# Editing a minibinder against a RelE/ParE family toxin

The target was a type II toxin-antitoxin system RelE/ParE family toxin from Bacteroidaceae.

Target sequence: MRVVFAPEVEEDLYGLIKILVEKEYLGTYPFAISYVEELIADIQQNIHSKLKKKAPAFFERYGKDMYYITYQRNSNTTWYIFFSVIGDTYFIKYITNNHVSGQYIF

Starting binder: SKLLREVIFIIIRIIIADSLEVLDAVNKEAQKVLDENKKRFPKEAKYLRGLVNHRAKVIRKKLQ

The predicted pose of the binder on its target:
């Protein structure tokens, strides 16, 4: 099983680190980076076993057969991971949470 | 700053790397960015070195 991140996801993660430092944080860049590292590790280790859902029609712009999973980090933050699957490879196309772009997901 | 943005992107590319080959390429880019600056950044260099070593361990474990 392999997990590949689309180049555009680097911008998504950069934006999330900046937000965690600037708007939601109690710490520094190391805290925000550790937070994102744990999220990435969870995706890479567990995406094949999580219950996936069909992505909303909006996400057809990323390709056919788009799915998403959710990751609840705390009571107020839900992460959304959008991906497609070909064979044993998961292609991560978009990462966001309910504070950044929840209104565009549904 | 421009340097901070470059370091953050390097960190992201380390943590998403899924092969030792990709990780090695990112590590070489990290050394180039840090070496191209006139002043040493020993804290940043140490942090990145630790991050690369940790990521390499995670990747090797997946290959077993």
């Amino acid at each position: 099983m392999r997990v590949v991140f689309a180049p555009e996801v680097e911008e998504d993660l950069y934006g999330l680190i900046k937000i965690l430092v600037e708007k939601e944080y109690l710490g520094t860049y190391p805290f925000a980076i550790s937070y994102v590292e744990e999220l990435i590790a969870d995706i890479q280790q567990n995406i094949h076993s999580k219950l996936k859902k069909k992505a909303p029609a909006f996400f057809e712009r990323y390709g056919k057969d788009m799915y998403y999973i959710t990751y609840q980090r705390n009571s107020n933050t839900t992460w959304y991971i959008f991906f497609s699957v070909i064979g044993d490879t998961y292609f991560i196309k978009y990462i966001t949470n309910n504070h950044v772009s929840g209104q565009y997901i549904f | 700053s421009k340097l901070l943005r470059e370091v953050i992107f390097i960190i992201i590319r380390i943590i998403i790397a899924d092969s030792l080959e990709v990780l090695d390429a990112v590590n070489k880019e990290a050394q180039k960015v840090l070496d191209e600056n006139k002043k040493r950044f020993p804290k940043e260099a140490k942090y990145l070195r630790g991050l690369v070593n940790h990521r390499a361990k995670v990747i090797r474990k997946k290959l077993q």

All structures and binding outcomes here were computed, and would need experiments to confirm them.

## The binder's first helix

The first variant made the edits L4E/I8M/I16F in the starting binder, the initial template. Binder L4 had rested on target Y29, I8 on target Y14, I17 and Y29, and I16 on target F5, E10 and I40. It ranked far lower, with no reliable placement on the target. A charge in place of leucine or a bulky ring at 16 could have disrupted the packing.

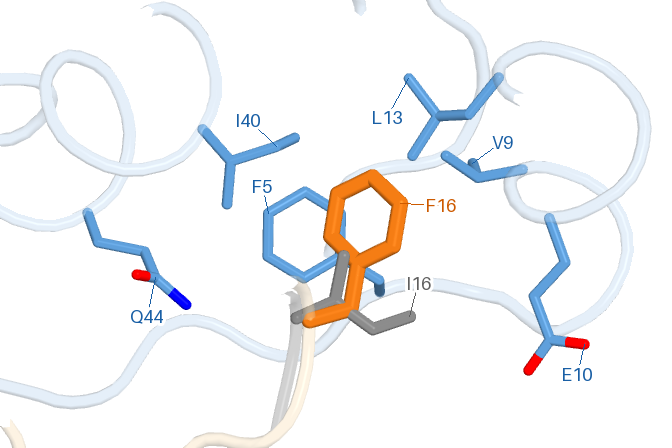
I16F laid onto the template's pose, with the old side chain gray, the new orange, and target residues including F5, E10 and I40 blue. In every panel, a dashed line is a polar contact in that particular model; the text counts only contacts that most of the models share.

I15A/I16F paired the same phenylalanine with a shortening of binder I15, which had lain against target E37 and I40. This too ranked far lower and gave no dependable pose. Crowding at 16 was a plausible shared cause, though lost packing at 15 could have contributed.

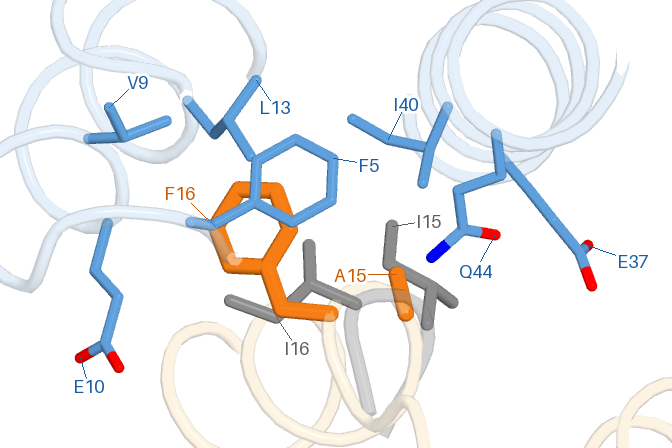
I15A/I16F laid onto the template's pose, near target F5, E37 and I40.

F9L/I16L put leucines in place of binder I16 and F9, whose ring had covered target E10, E11 and Y14. The ranking was essentially unchanged, and the template stayed. L9 kept only target Y14, while L16 met target F5, L13 and I40, suggesting that this site accepted another aliphatic residue of the same size.

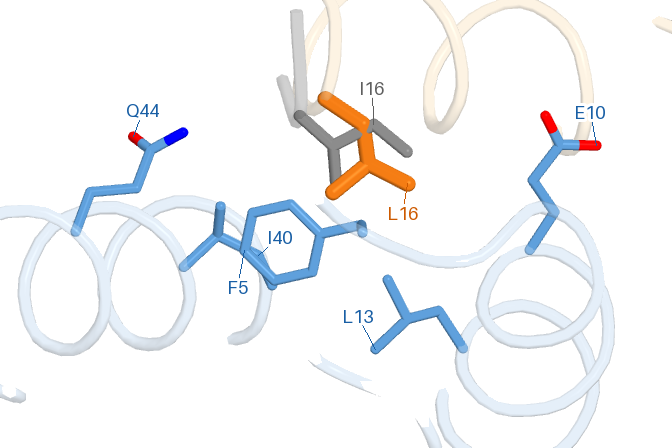
I16L among target F5, L13 and I40.

I8M/F9M/L34V/K57E changed two binder residues flanking target Y14 and two without steady target contacts. It ranked higher and became the template. M8 added target I33 to isoleucine's partners, and M9 kept those of phenylalanine. Hydrogen bonds formed from the binder's I16 backbone to target Q44 and from binder D18 to the target's V3 backbone. Flexible methionines may have let the helix settle better, though no edit was isolated.

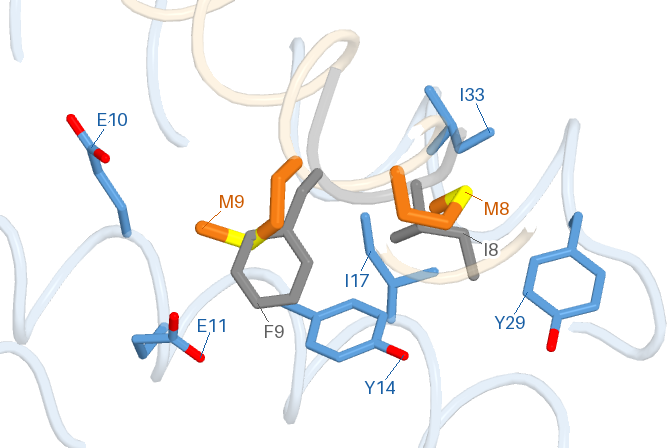
I8M/F9M against target E10, E11, Y14, Y29 and I33.

## The ends of the first helix and the adjoining loop

In L4A/R5M/A17I, binder L4 had touched target Y29, R5 had formed a salt bridge with target E11 while leaning on Y14, and A17 had grazed target Q44. The variant ranked far lower. No trustworthy pose emerged; perhaps trimming the leucine and removing the charge loosened the start of the helix.

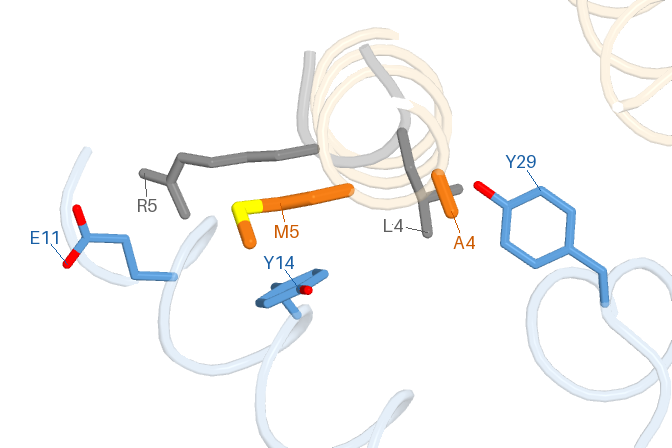
L4A/R5M beside target E11, Y14 and Y29.

L4E/I16F altered the binder's contacts with target Y29 at one end of the helix and target F5, E10, I40 and Q44 at the other. The pair ranked far lower and could not be placed with confidence. These two edits thus sufficed for the drop, although their shares remained unknown.

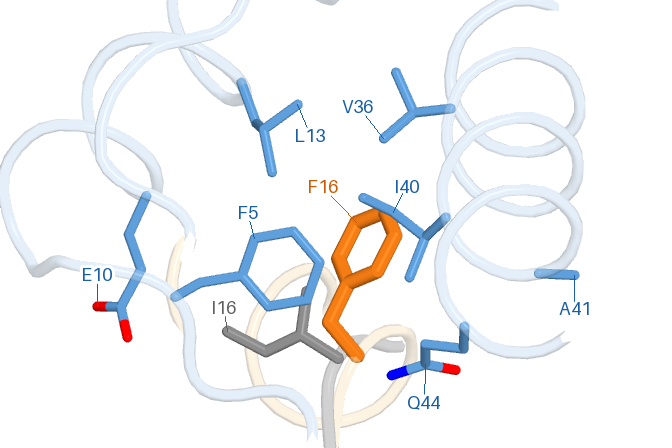
I16F laid onto the template's pose, near target F5, I40 and Q44.

## Around target E10, E11 and Y14

M9K/A25S/E57K replaced binder M9, which had spanned target E10, E11 and Y14, and two residues lacking steady contacts. It ranked far lower. K9 touched only target Y14, forming no salt bridge despite the nearby acids, and binder M8 lost target I33. Lysine may have suited this surface less well than uncharged methionine, but the other edits could also have mattered.

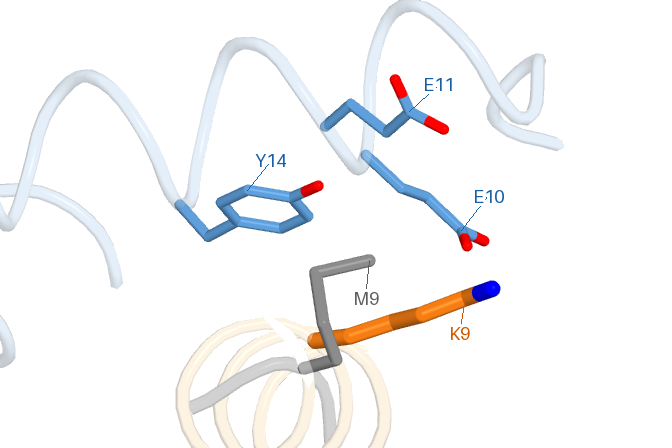
M9K beside target E10, E11 and Y14.

Before R13N/I15L/A17T, binder R13 had paired with target E10, I15 had met target E37 and I40, and A17 had brushed target Q44. The result ranked lower. N13 scarcely reached target E10 and T17 had no steady partner, while L15 kept the packing and added a backbone hydrogen bond to target Q44. Binder D18 lost its bond to target V3, so a disturbed loop was one possible cause.

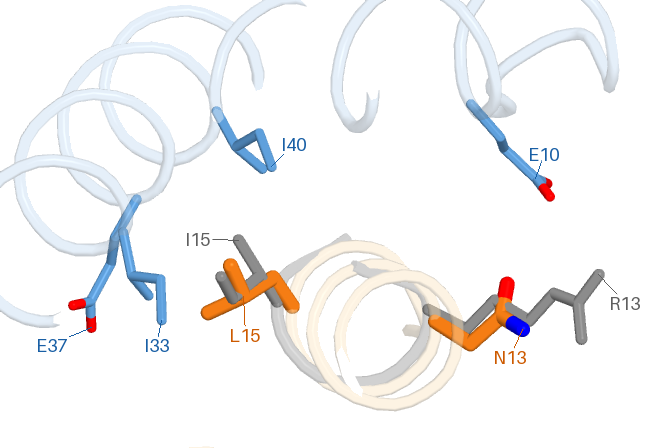
R13N/I15L with target E10, E37 and I40.

R5W/I12M/I16Y introduced aromatics at binder positions 5 and 16 and replaced I12, which had nestled among target E10, L13, Y14 and I17. It ranked far lower, without a credible pose. Tyrosine echoed phenylalanine in suggesting limited room at 16, though either accompanying edit might have hurt.

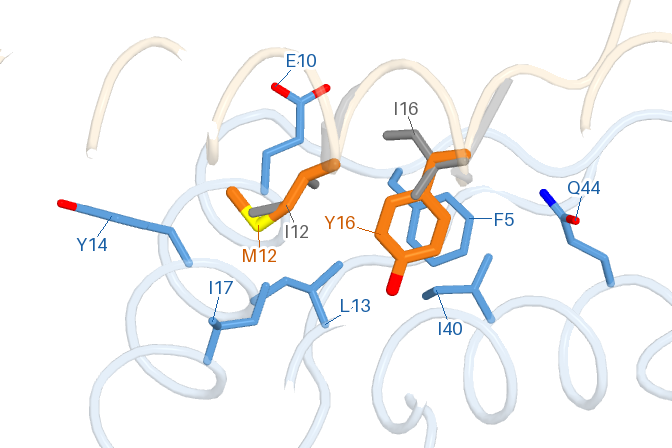
I12M/I16Y laid onto the template's pose, near target F5, L13, Y14 and I40.

M9H/D18G changed the methionine over target E10, E11 and Y14, along with binder D18, which had held target R2 by a salt bridge and V3 by a hydrogen bond. The ranking was far lower and the placement uncertain. Histidine may have packed poorly, or glycine may have left the loop too mobile.

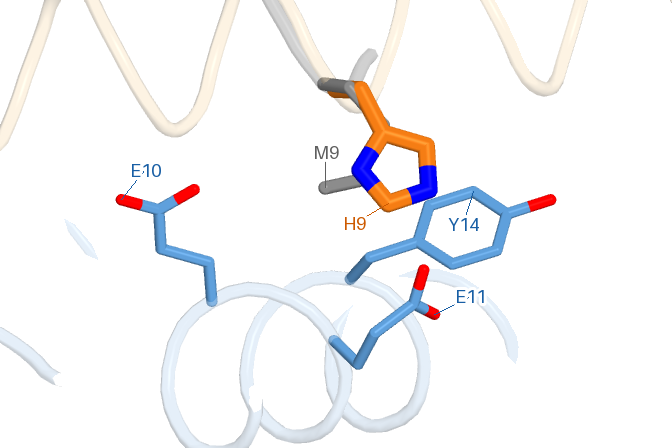
M9H near target E10, E11 and Y14.

## The surface around target I40

R5H/I15W replaced the arginine paired with target E11 and the isoleucine on target E37 and I40. This variant ranked higher and was carried forward as the template. H5 hydrogen-bonded to target E11 and stayed on Y14. W15 spread across target I17, I33, V36, E37 and I40, its backbone bonding to Q44. That broader cover may have outweighed binder M8 losing target Y29 and binder I16 losing target I40 and Q44.

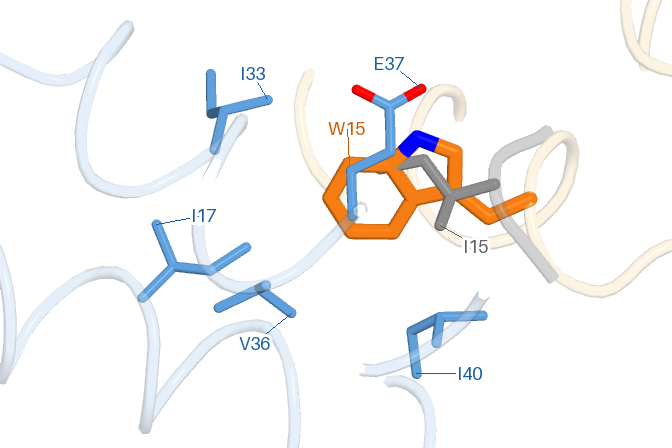
I15W against target I17, I33, V36, E37 and I40.

L4E/I16F was then applied to this template, where binder L4 still met target Y29 and I16 touched only target F5 and E10. Again it ranked far lower, with no reliable pose. The neighbouring tryptophan apparently made the pair no easier to accommodate.

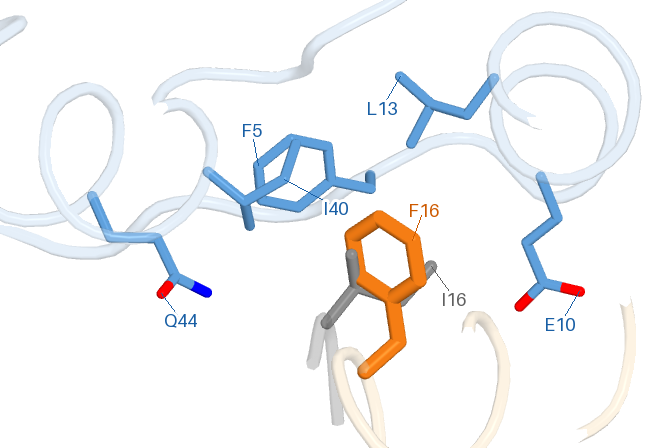
I16F with target F5, E10, L13 and I40.

L4E/I16F/K43G added an edit at binder K43, a third-helix residue with no lasting target contact. It also ranked far lower than the template. The pose remained uncertain, so glycine evidently could not offset the other two edits.

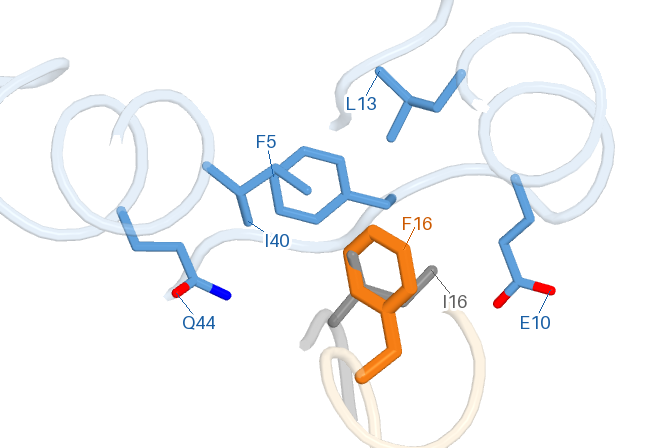
I16F near target F5, I40 and Q44.

## Target E37 and the binder's third helix

W15I/K43G/H54K removed the tryptophan's broad contact around target I33 and E37 and changed two binder residues without steady partners. Ranking far higher, it became the template. I15 touched just target E37 and I40, but binder M8 regained target Y29 and binder I16 regained target I40 and Q44. Binder R13 lost its salt bridge to target E10, which thus seemed dispensable. Neither G43 nor K54 steadily touched the target; they may have adjusted the binder's fold, but the contacts did not explain so large a gain.

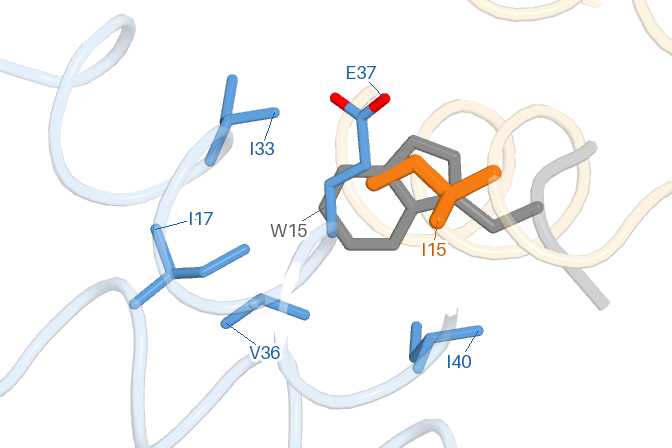
W15I beside target I33, V36, E37 and I40.

M9K/R55V/V58Y revisited the methionine over target E10, E11 and Y14. Binder R55 had lain on target I33 and formed a salt bridge with E37, which binder V58 only skimmed. The variant ranked lower. K9 now paired with target E11, but binder H5 lost its hydrogen bond there. V55 kept only target I33, and Y58 leaned on target E37. The new contacts probably did not repay the lost polar ones.

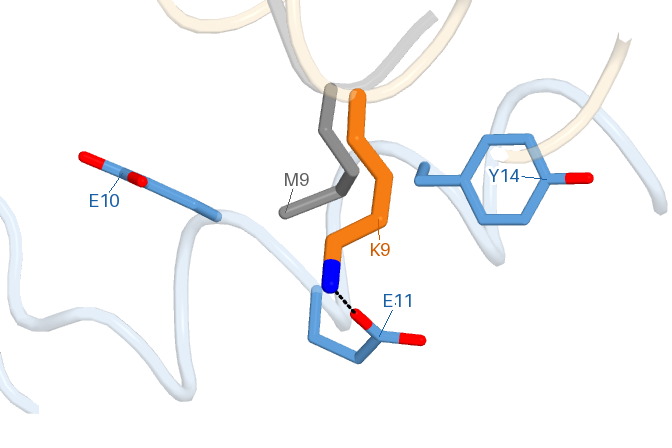
M9K with target E10, E11 and Y14.

R55E/I59L reversed the binder charge facing target E37 and altered binder I59, which had rested against that same glutamate. Together they ranked lower. E55 still touched target I33 but put a negative charge near target E37, and L59 hardly reached that acid. Repulsion and looser packing were both likely contributors.

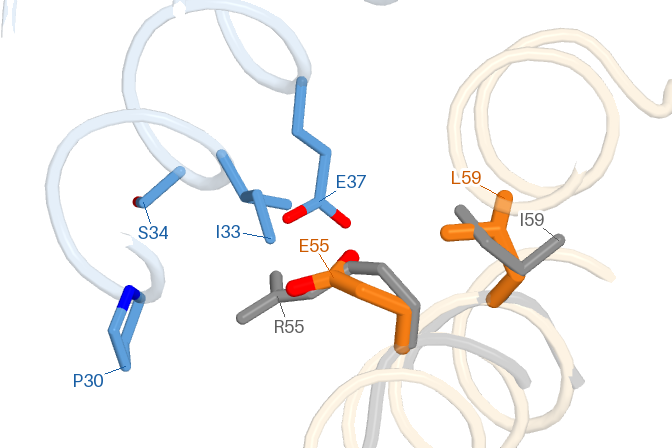
R55E/I59L near target P30, I33, S34 and E37.

H5R/I15M replaced the histidine on target E11 and Y14 and the isoleucine on target E37 and I40. It ranked lower. R5 formed a salt bridge with target E11, M15 kept isoleucine's partners, and binder R13 and K54 paired with target E10 and E37, respectively. However, binder L51 left target Y29 and P30, and the backbone bond to target Q44 moved from binder I16 to M15. The added salt bridges may have been worth less than the lost nonpolar packing.

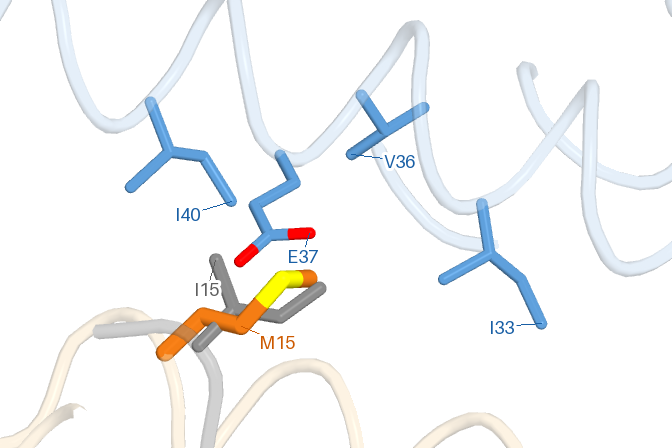
I15M against target I33, V36, E37 and I40.

## What the target wants from a binder

The best design overall came from W15I/K43G/H54K. It carried R5H/I8M/F9M/L34V/K43G/H54K/K57E relative to the start, ranked far higher than it, and had a confidently predicted interface.

Final binder: SKLLHEVMMIIIRIIIADSLEVLDAVNKEAQKVVDENKKRFPGEAKYLRGLVNKRAEVIRKKLQ

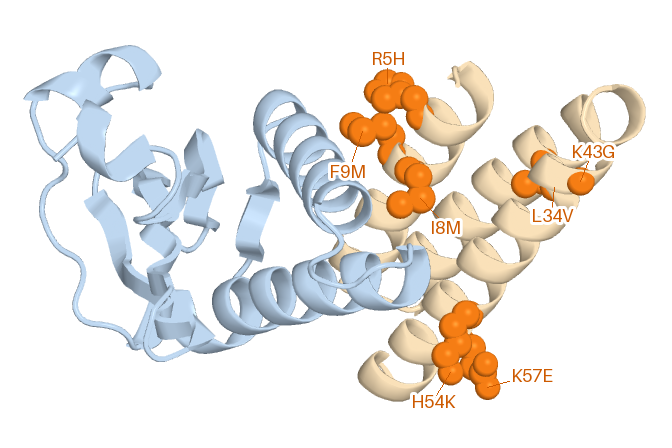
The final complex, with the target pale blue, the binder pale orange and side chains differing from the start as orange spheres.

The predictions favored a largely aliphatic helical face. Binder L4, M8, I11 and I12 covered target L13, Y14, I17, Y29 and I33, while binder I15 and I16 met target I40, with I16 also reaching target F5 and Q44. Even beside target E10 and E11, they favored a nonpolar residue at binder position 9, alongside a hydrogen-bonding histidine at 5. From the third helix, they favored nonpolar L51 and I59 and a positive R55 facing target E37.

Since edits came in groups, the cautions were inferences: avoid aromatics at binder position 16, glutamate or alanine at 4, lysine or histidine at 9, and an acid at 55. Overall, the predictions favored preserving well-fitted nonpolar packing over adding salt bridges.